# Fitting a minibinder to UPF0235 protein Helmi_20270

We begin with a helical minibinder of 66 residues, which lays its second helix across the strands and loops of our target, the bacterial UPF0235 protein Helmi_20270.

Here is the starting design: SEEEELEELSEEEKEIHDAFNEVIYENEEEAFEDPEFKKLAKKMAKNPKLKKFLRLFIRDIKNYYQ

And here is the target: MGWIQEQPGGSIRFRIRVQPRASKNEVCGLLDDALKVRLTAPPVDGEANAACLQFIAKTLGLSRSQVRLVAGETSRLKTLEVEGVSAEDLRKRFDI

In silico complex, binder last:
Amino acid sequence: MGWIQEQPGGSIRFRIRVQPRASKNEVCGLLDDALKVRLTAPPVDGEANAACLQFIAKTLGLSRSQVRLVAGETSRLKTLEVEGVSAEDLRKRFDI
Amino acid sequence: SEEEELEELSEEEKEIHDAFNEVIYENEEEAFEDPEFKKLAKKMAKNPKLKKFLRLFIRDIKNYYQ
Repeated sequence: MGWIQEQPGGSIRFRIRVQPRASKNEVCGLLDDALKVRLTAPPVDGEANAACLQFIAKTLGLSRSQVRLVAGETSRLKTLEVEGVSAEDLRKRFDI
Repeated sequence: SEEEELEELSEEEKEIHDAFNEVIYENEEEAFEDPEFKKLAKKMAKNPKLKKFLRLFIRDIKNYYQ
């Protein structure tokens, strides 16, 4: 059982745990089957969500349109869906 | 902006800021019980740049977990 879920059609869902107001954006590794992510953005829902999606897209080498928020709009624990990247490449890009 | 102010911190200031950030968000509603809380809060309160962020972190606790 992995921390990512491959979807019909080839997209991938995974959970992240956001730590806002950090001094830099950073992927910190896995914590309780979620990817811990530090963001400089304040914990205002719209700003943190937009920063999260943009940072994940940049980290995976994807366009912003390939990353969407599925759940957790008002929570630090979020579910994202990405398309256009394999599970192997995703793990390599996140260094896990 | 807050993000611009974060970028202007010295490495020592960033270390203190990020240590307190970890206490706040690792412990959530139990942050005040962490033995490092008072020590790090005092360090932040002594530095004018960090004091602003200390106030924001305290508001985050109140707003996020009430």

All structures and outcomes here are computed rather than measured, so real binding may differ.

Let's walk along the binder's helix 2. K14 and D18 meet target S23, H17 and N21 hydrogen bond to the backbone of the same target loop, and E22 forms salt bridges with target K36 and R38. Binder Y25 then lies against target Q19, P20 and R76. Binder helices 1 and 4 gather around target R21, offering charge through E2 and D60 and nonpolar surface through L56 and F57.

Every substitution is in the binder, and each step is built on and compared with the best design so far, the current lead.

## Step 1: Positions 2, 57 and 64

We start with E to Y at position 2, F to D at position 57 and Y to A at position 64, a combination predicted to weaken binding. Target R21 loses both the charge of E2 and the ring of F57, while alanine removes the ring that rests on target P43. The variant has no reliable placement on the target, so we cannot say what the new side chains do. We keep the starting design.

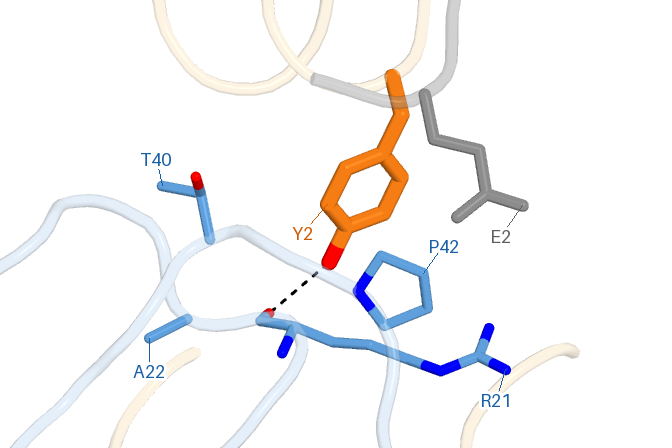
Here is E to Y at position 2, with the old side chain in gray, the new one in orange and target R21, A22, T40 and P42 in blue. Here and below, any dashes link polar atoms that lie close in one sampled model; a bond that most other predictions lack is treated as absent in the text.

## Step 2: Positions 3, 25 and 64

Next come E to Y at position 3, Y to I at position 25 and Y to N at position 64. Together they are computed to be unfavorable. In the current lead, E3 hydrogen bonds to target T40 and the backbone of A41, while Y25 and Y64 lie against target P20 and P43 respectively. Aromatic rings often pair well with proline, so their loss may matter, but the new pose is too uncertain to tell. The current lead stays.

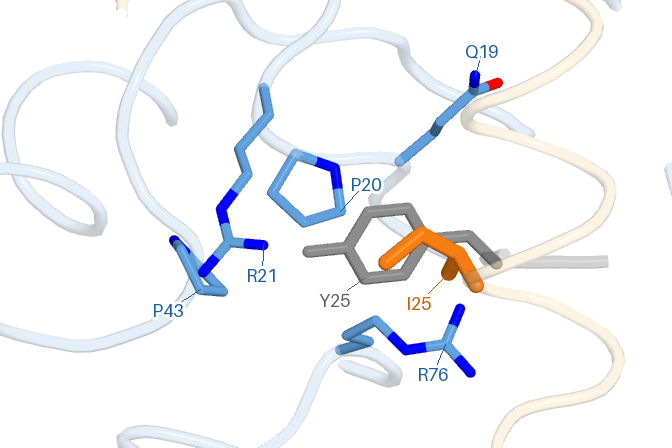
Y to I at position 25 appears with target Q19, P20, R21, P43 and R76.

## Step 3: Position 63

The substitution N to K at position 63 is predicted to be neutral. This site is on helix 4, and neither asparagine nor lysine stays in touch with the target, so the added charge presumably has little to act on. It is not carried forward.

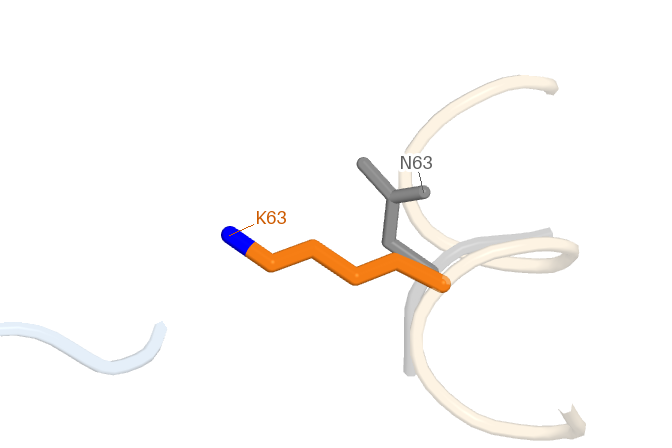
This is N to K at position 63, with no target residue near enough to draw.

## Step 4: Position 21

Now take N to Q at position 21, which is predicted to be strongly deleterious. Binder N21 hydrogen bonds to target Q19 and to the backbone of target P20 and R21. Glutamine offers the same amide on a side chain one carbon longer, yet the binder no longer finds a convincing pose. The likely lesson is about reach: backbone partners have little freedom to move toward a displaced amide. We keep asparagine.

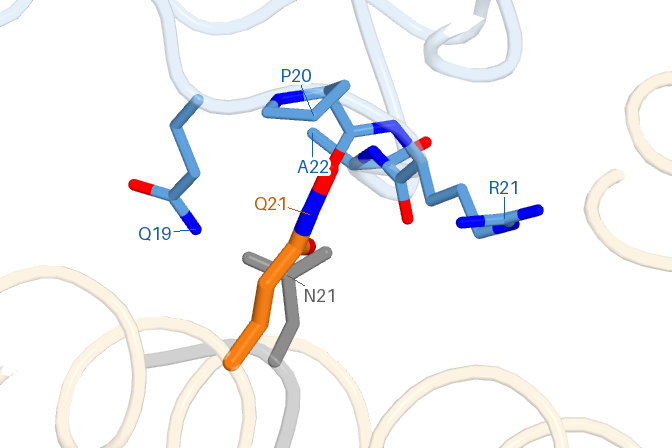
N to Q at position 21 is shown beside target Q19, P20, R21 and A22.

## Step 5: Positions 2, 57 and 60

With E to K at position 2, F to K at position 57 and D to P at position 60, binding is predicted to weaken greatly. The original residues all contact target R21. Lysines would bring positive charge toward that arginine, and proline removes a salt bridge partner and may distort helix 4. Any of these could contribute, and we have no trustworthy pose to check them against. The variant is dropped.

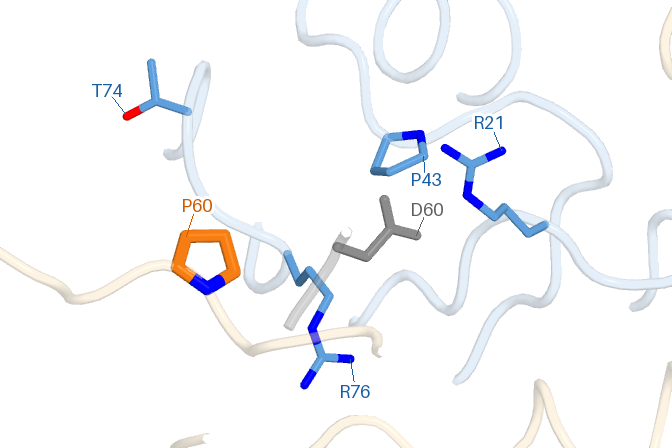
D to P at position 60 is laid onto the earlier design's pose, with target R21, P43, T74 and R76.

## Step 6: Positions 17, 25 and 56

Here we have H to M at position 17, Y to M at position 25 and L to E at position 56. The set is computed to be highly unfavorable. Methionine's side chain cannot reproduce the hydrogen bond from H17 to the backbone of target R21, or the flat face of Y25. Glutamate puts a charge where leucine rests on target R21. The new arrangement is unresolved, and the current lead stands.

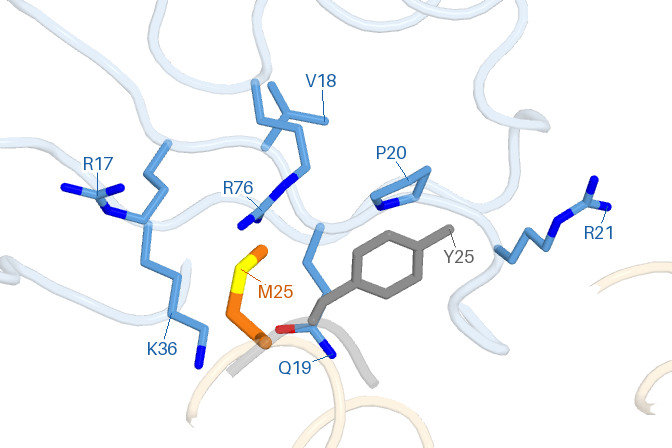
Y to M at position 25 is overlaid on the earlier design's pose, among target residues including Q19, P20, R21 and R76.

## Step 7: Position 22

Now take E to D at position 22, which is predicted to strengthen binding greatly. Aspartate keeps glutamate's partners, with a hydrogen bond to target Q19 and salt bridges to target K36 and R38. The differences appear nearby. Binder E26 now rests on target L31 and binder E28 on target R76, while binder N21 gives up its packing against Q19 but keeps its hydrogen bonds.

One reading is that the shorter acid satisfies the same basic patch while letting the end of helix 2 settle closer. This becomes the current lead, and D22 is carried forward.

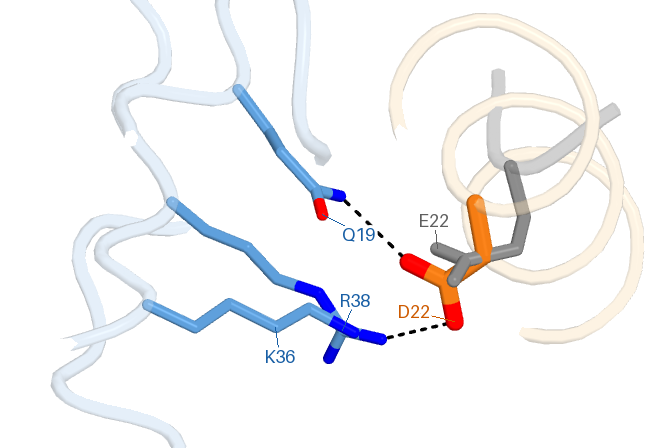
E to D at position 22 is shown with target Q19, K36 and R38.

## Step 8: Positions 6, 14 and 21

Combining L to E at position 6, K to Q at position 14 and N to R at position 21 is predicted to be severely deleterious. In the current lead, L6 touches target T40 and K14 touches target S23. Arginine is probably too long for the hydrogen bonds of N21, but with several substitutions and no dependable pose, we cannot single it out. None is kept.

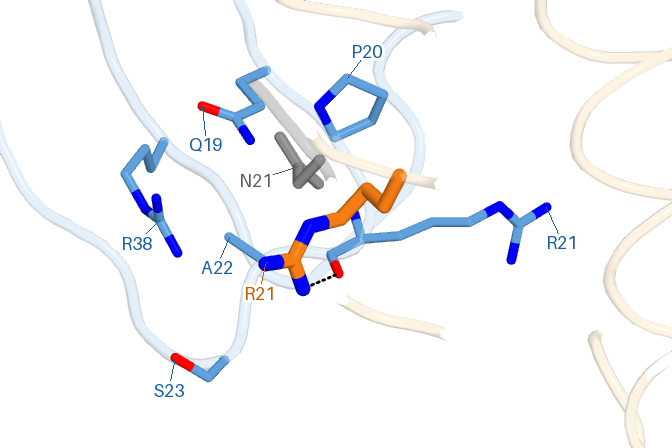
We see N to R at position 21 with target Q19, P20, R21, A22, S23 and R38.

## Step 9: Positions 3, 17 and 21

What about E to Q at position 3, H to W at position 17 and N to S at position 21? Binding is predicted to weaken sharply. Binder Q3 lets go of target T40, while W17 preserves the histidine's contacts. Binder S21 still bonds to target Q19 and the P20 backbone but misses the R21 backbone, perhaps because serine is too short.

Elsewhere, binder L6 leaves target T40, and Y25 loses its packing against target Q19 and R76. New contacts from binder D18 to target R38 and from E26 to target R76 apparently do not compensate. The current lead stays.

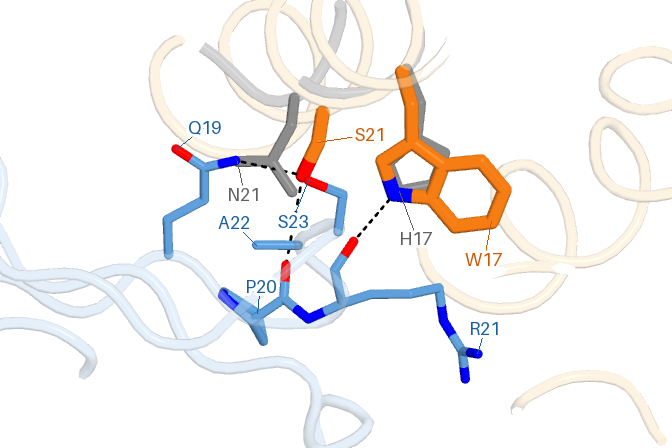
N to S at position 21 and H to W at position 17 appear with target Q19 through S23.

## Step 10: Positions 6, 18 and 21

This step brings L to W at position 6, D to T at position 18 and N to S at position 21, and is computed to be very unfavorable. Tryptophan adds bulk where leucine meets target T40, and threonine replaces an aspartate that hydrogen bonds to target S23 and its backbone. With N21 changed too, the hold on that loop may suffer, though no clear pose emerges. We discard the set.

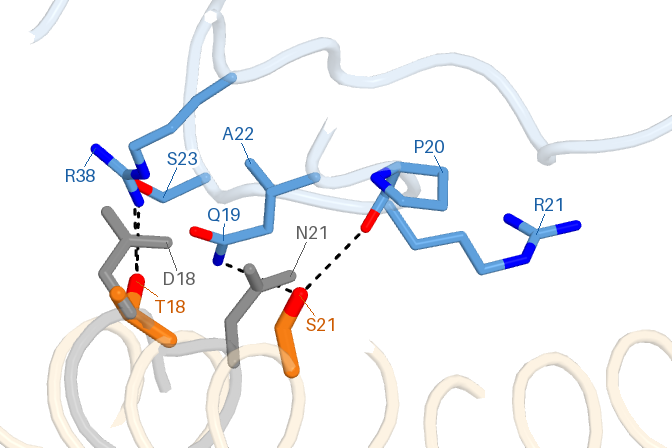
N to S at position 21 and D to T at position 18 appear with target Q19 through S23 and R38.

## Step 11: Position 15

The substitution E to K at position 15 is predicted to weaken binding. Neither side chain at this helix 2 site makes a lasting target contact, yet binder H17 loses its packing against target A22, and binder E26 comes away from target L31. The effect may be indirect, and the contacts do not tell us how it arises. The current lead is unchanged.

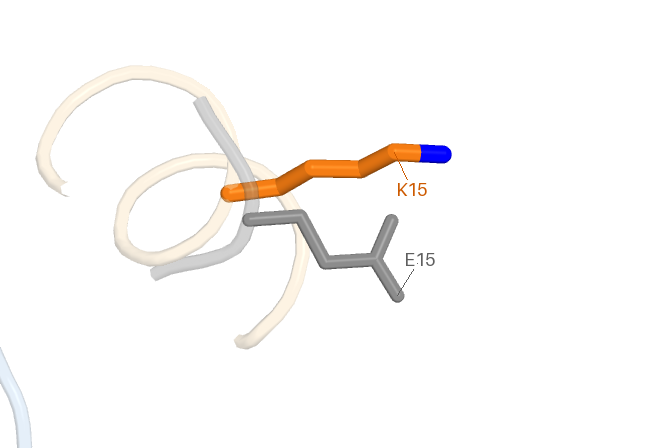
This is E to K at position 15, with no target residue within drawing range.

## Step 12: Positions 2, 25 and 57

Consider E to Q at position 2, Y to F at position 25 and F to Y at position 57. Together they are predicted to be strongly deleterious. Both rings keep their target partners, while Q2 offers target R21 a hydrogen bond in place of a salt bridge. Binder D22 also loses its salt bridge to target K36, H17 slips off target A22, and helix 1 rearranges its contacts.

Reduced charge pairing is a plausible cause, although we cannot assign it to one substitution. We stay with the current lead.

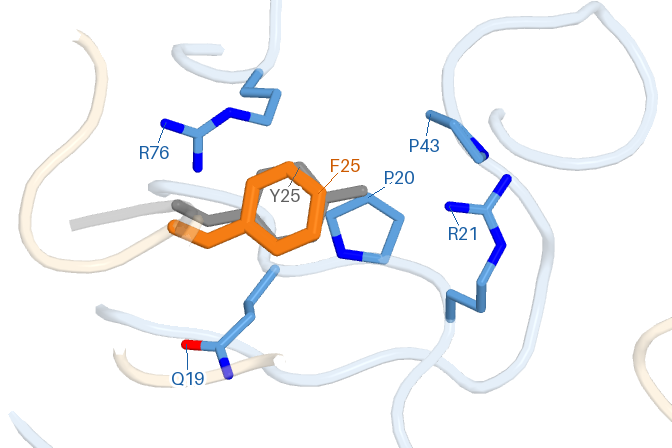
Y to F at position 25 is drawn with target Q19, P20, R21, P43 and R76.

## Step 13: Position 56

On its own, L to E at position 56 is computed to be highly unfavorable. Leucine lies against target R21, and glutamate forms a salt bridge with it, which sounds attractive. But binder N21 loses its hydrogen bond to that arginine's backbone, and binder L6 and E28 lose their packing against target T40 and R76 respectively. With binder E2 and D60 already supplying charge, the arginine may be better served here by nonpolar support. Leucine stays.

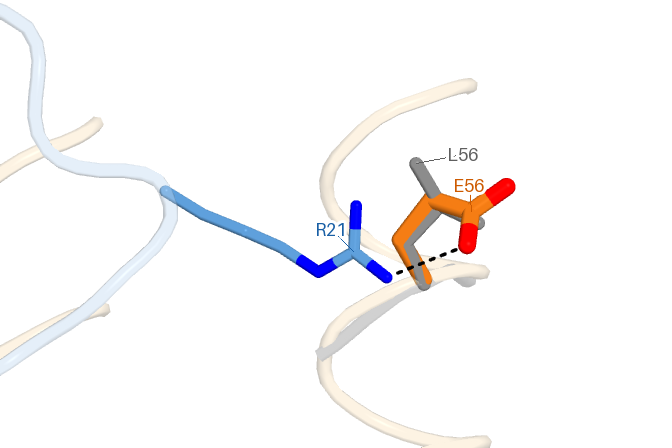
L to E at position 56 is shown next to target R21.

## Step 14: Positions 21, 25 and 56

Next are N to F at position 21, Y to H at position 25 and L to W at position 56, which are predicted to weaken binding greatly. Phenylalanine cannot make the side-chain hydrogen bonds of N21, histidine offers target P20 a smaller ring, and tryptophan may crowd target R21. These remain chemical inferences, because the variant cannot be placed with confidence. It is set aside.

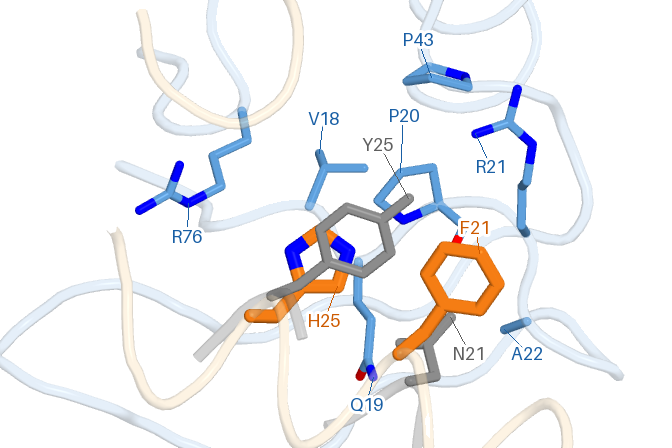
Y to H at position 25 and N to F at position 21 appear with target V18 through A22, P43 and R76.

## Step 15: Position 63

We return to N to K at position 63, now alongside D22, and it is predicted to be neutral. As before, neither side chain engages the target consistently, which suggests that this site tolerates either. The current lead keeps its asparagine.

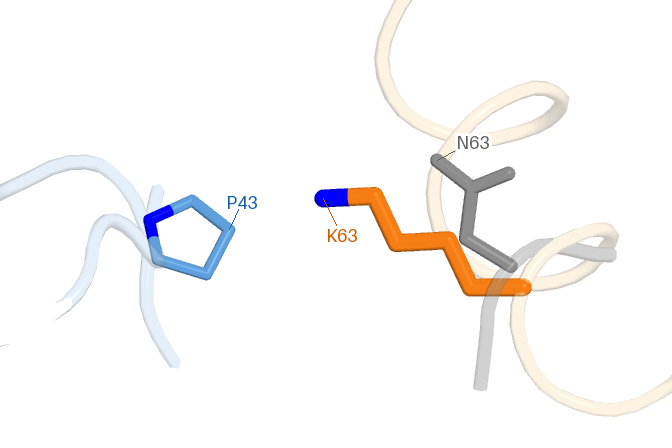
N to K at position 63 is drawn with target P43.

## Step 16: Position 56

With L to Q at position 56, the result is computed to be very unfavorable. Glutamine still lies against target R21, and binder R59 no longer holds its like charge close to that arginine, but binder L6 loses touch with target T40. Since both glutamate and neutral glutamine fare badly here, charge alone is an unlikely explanation. Leucine's nonpolar character or branched shape probably matters, and we retain it.

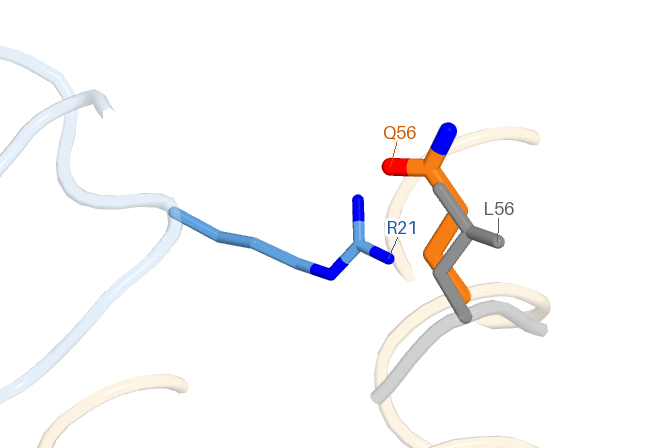
L to Q at position 56 appears beside target R21.

## Step 17: Positions 14, 15 and 30

Here we have K to S at position 14, E to K at position 15 and E to K at position 30. The combination is predicted to be beneficial. Where K14 rests on target S23, serine only grazes it. Position 15 and the loop position 30 have no persistent target contact before or after, so the contacts do not explain the gain.

Notice that K15 alone is predicted to be deleterious in step 11. Its companions may outweigh it, or removing the neighboring lysine may change its effect. All three substitutions enter the current lead.

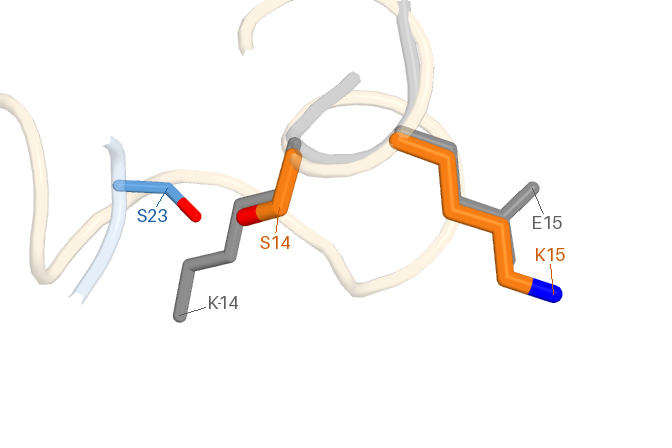
K to S at position 14 and E to K at position 15 are shown with target S23.

## Step 18: Position 32

The substitution F to M at position 32 is predicted to weaken binding greatly. This loop position has no stable contact with the target in either form. Even so, binder E2 loses its packing against target R21, and binder E3 its hydrogen bond to target T40. Perhaps the phenylalanine supports the binder's own fold and so helps position helix 1. We keep F32.

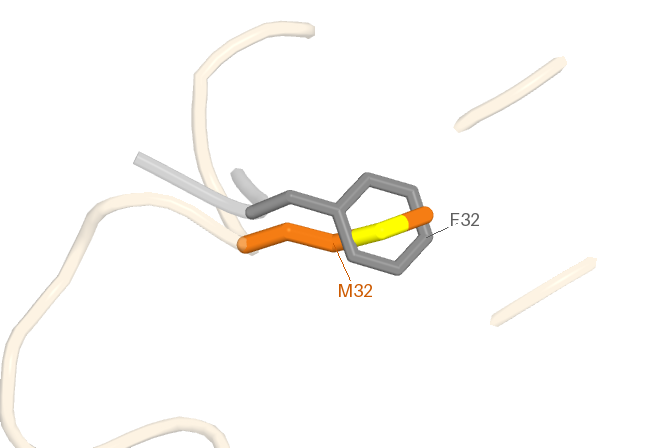
This is F to M at position 32, with no target residue close enough to show.

## What this target wants from a binder

The best design overall comes from step 17. It carries S14, K15, D22 and K30, has a confidently modelled interface, and is predicted to bind far more strongly than the starting design.

Here is its sequence: SEEEELEELSEEESKIHDAFNDVIYENEEKAFEDPEFKKLAKKMAKNPKLKKFLRLFIRDIKNYYQ

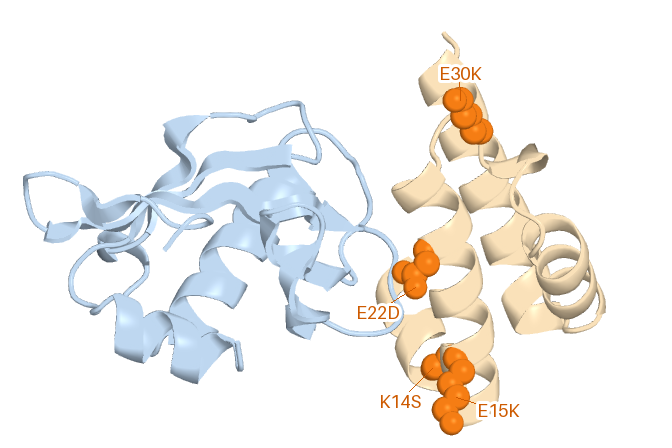
The whole final complex shows the target in pale blue and the binder in pale orange, with side chains that differ from the start as orange spheres.

The predictions favor short polar side chains at the center of helix 2: asparagine at position 21 for target Q19 and the adjoining backbone, and aspartate at position 22 for target Q19, K36 and R38. At both sites, one extra carbon carries a large predicted cost. Around target R21 they favor leucine at position 56, accompanied by F57 and the acids E2 and D60.

Binder H17 and D18 hydrogen bond to the target's R21 to S23 loop, the Y25 ring covers target P20, and E3 and L6 meet target T40. Binder E26 and E28 pair with target K36 and R76. Like positions 2, 57 and 60, these are never changed alone, so their individual importance is less certain.

The predictions argue against replacing N21, making position 56 polar even to gain a salt bridge, and assuming that a residue such as F32 is free to change because it does not touch the target.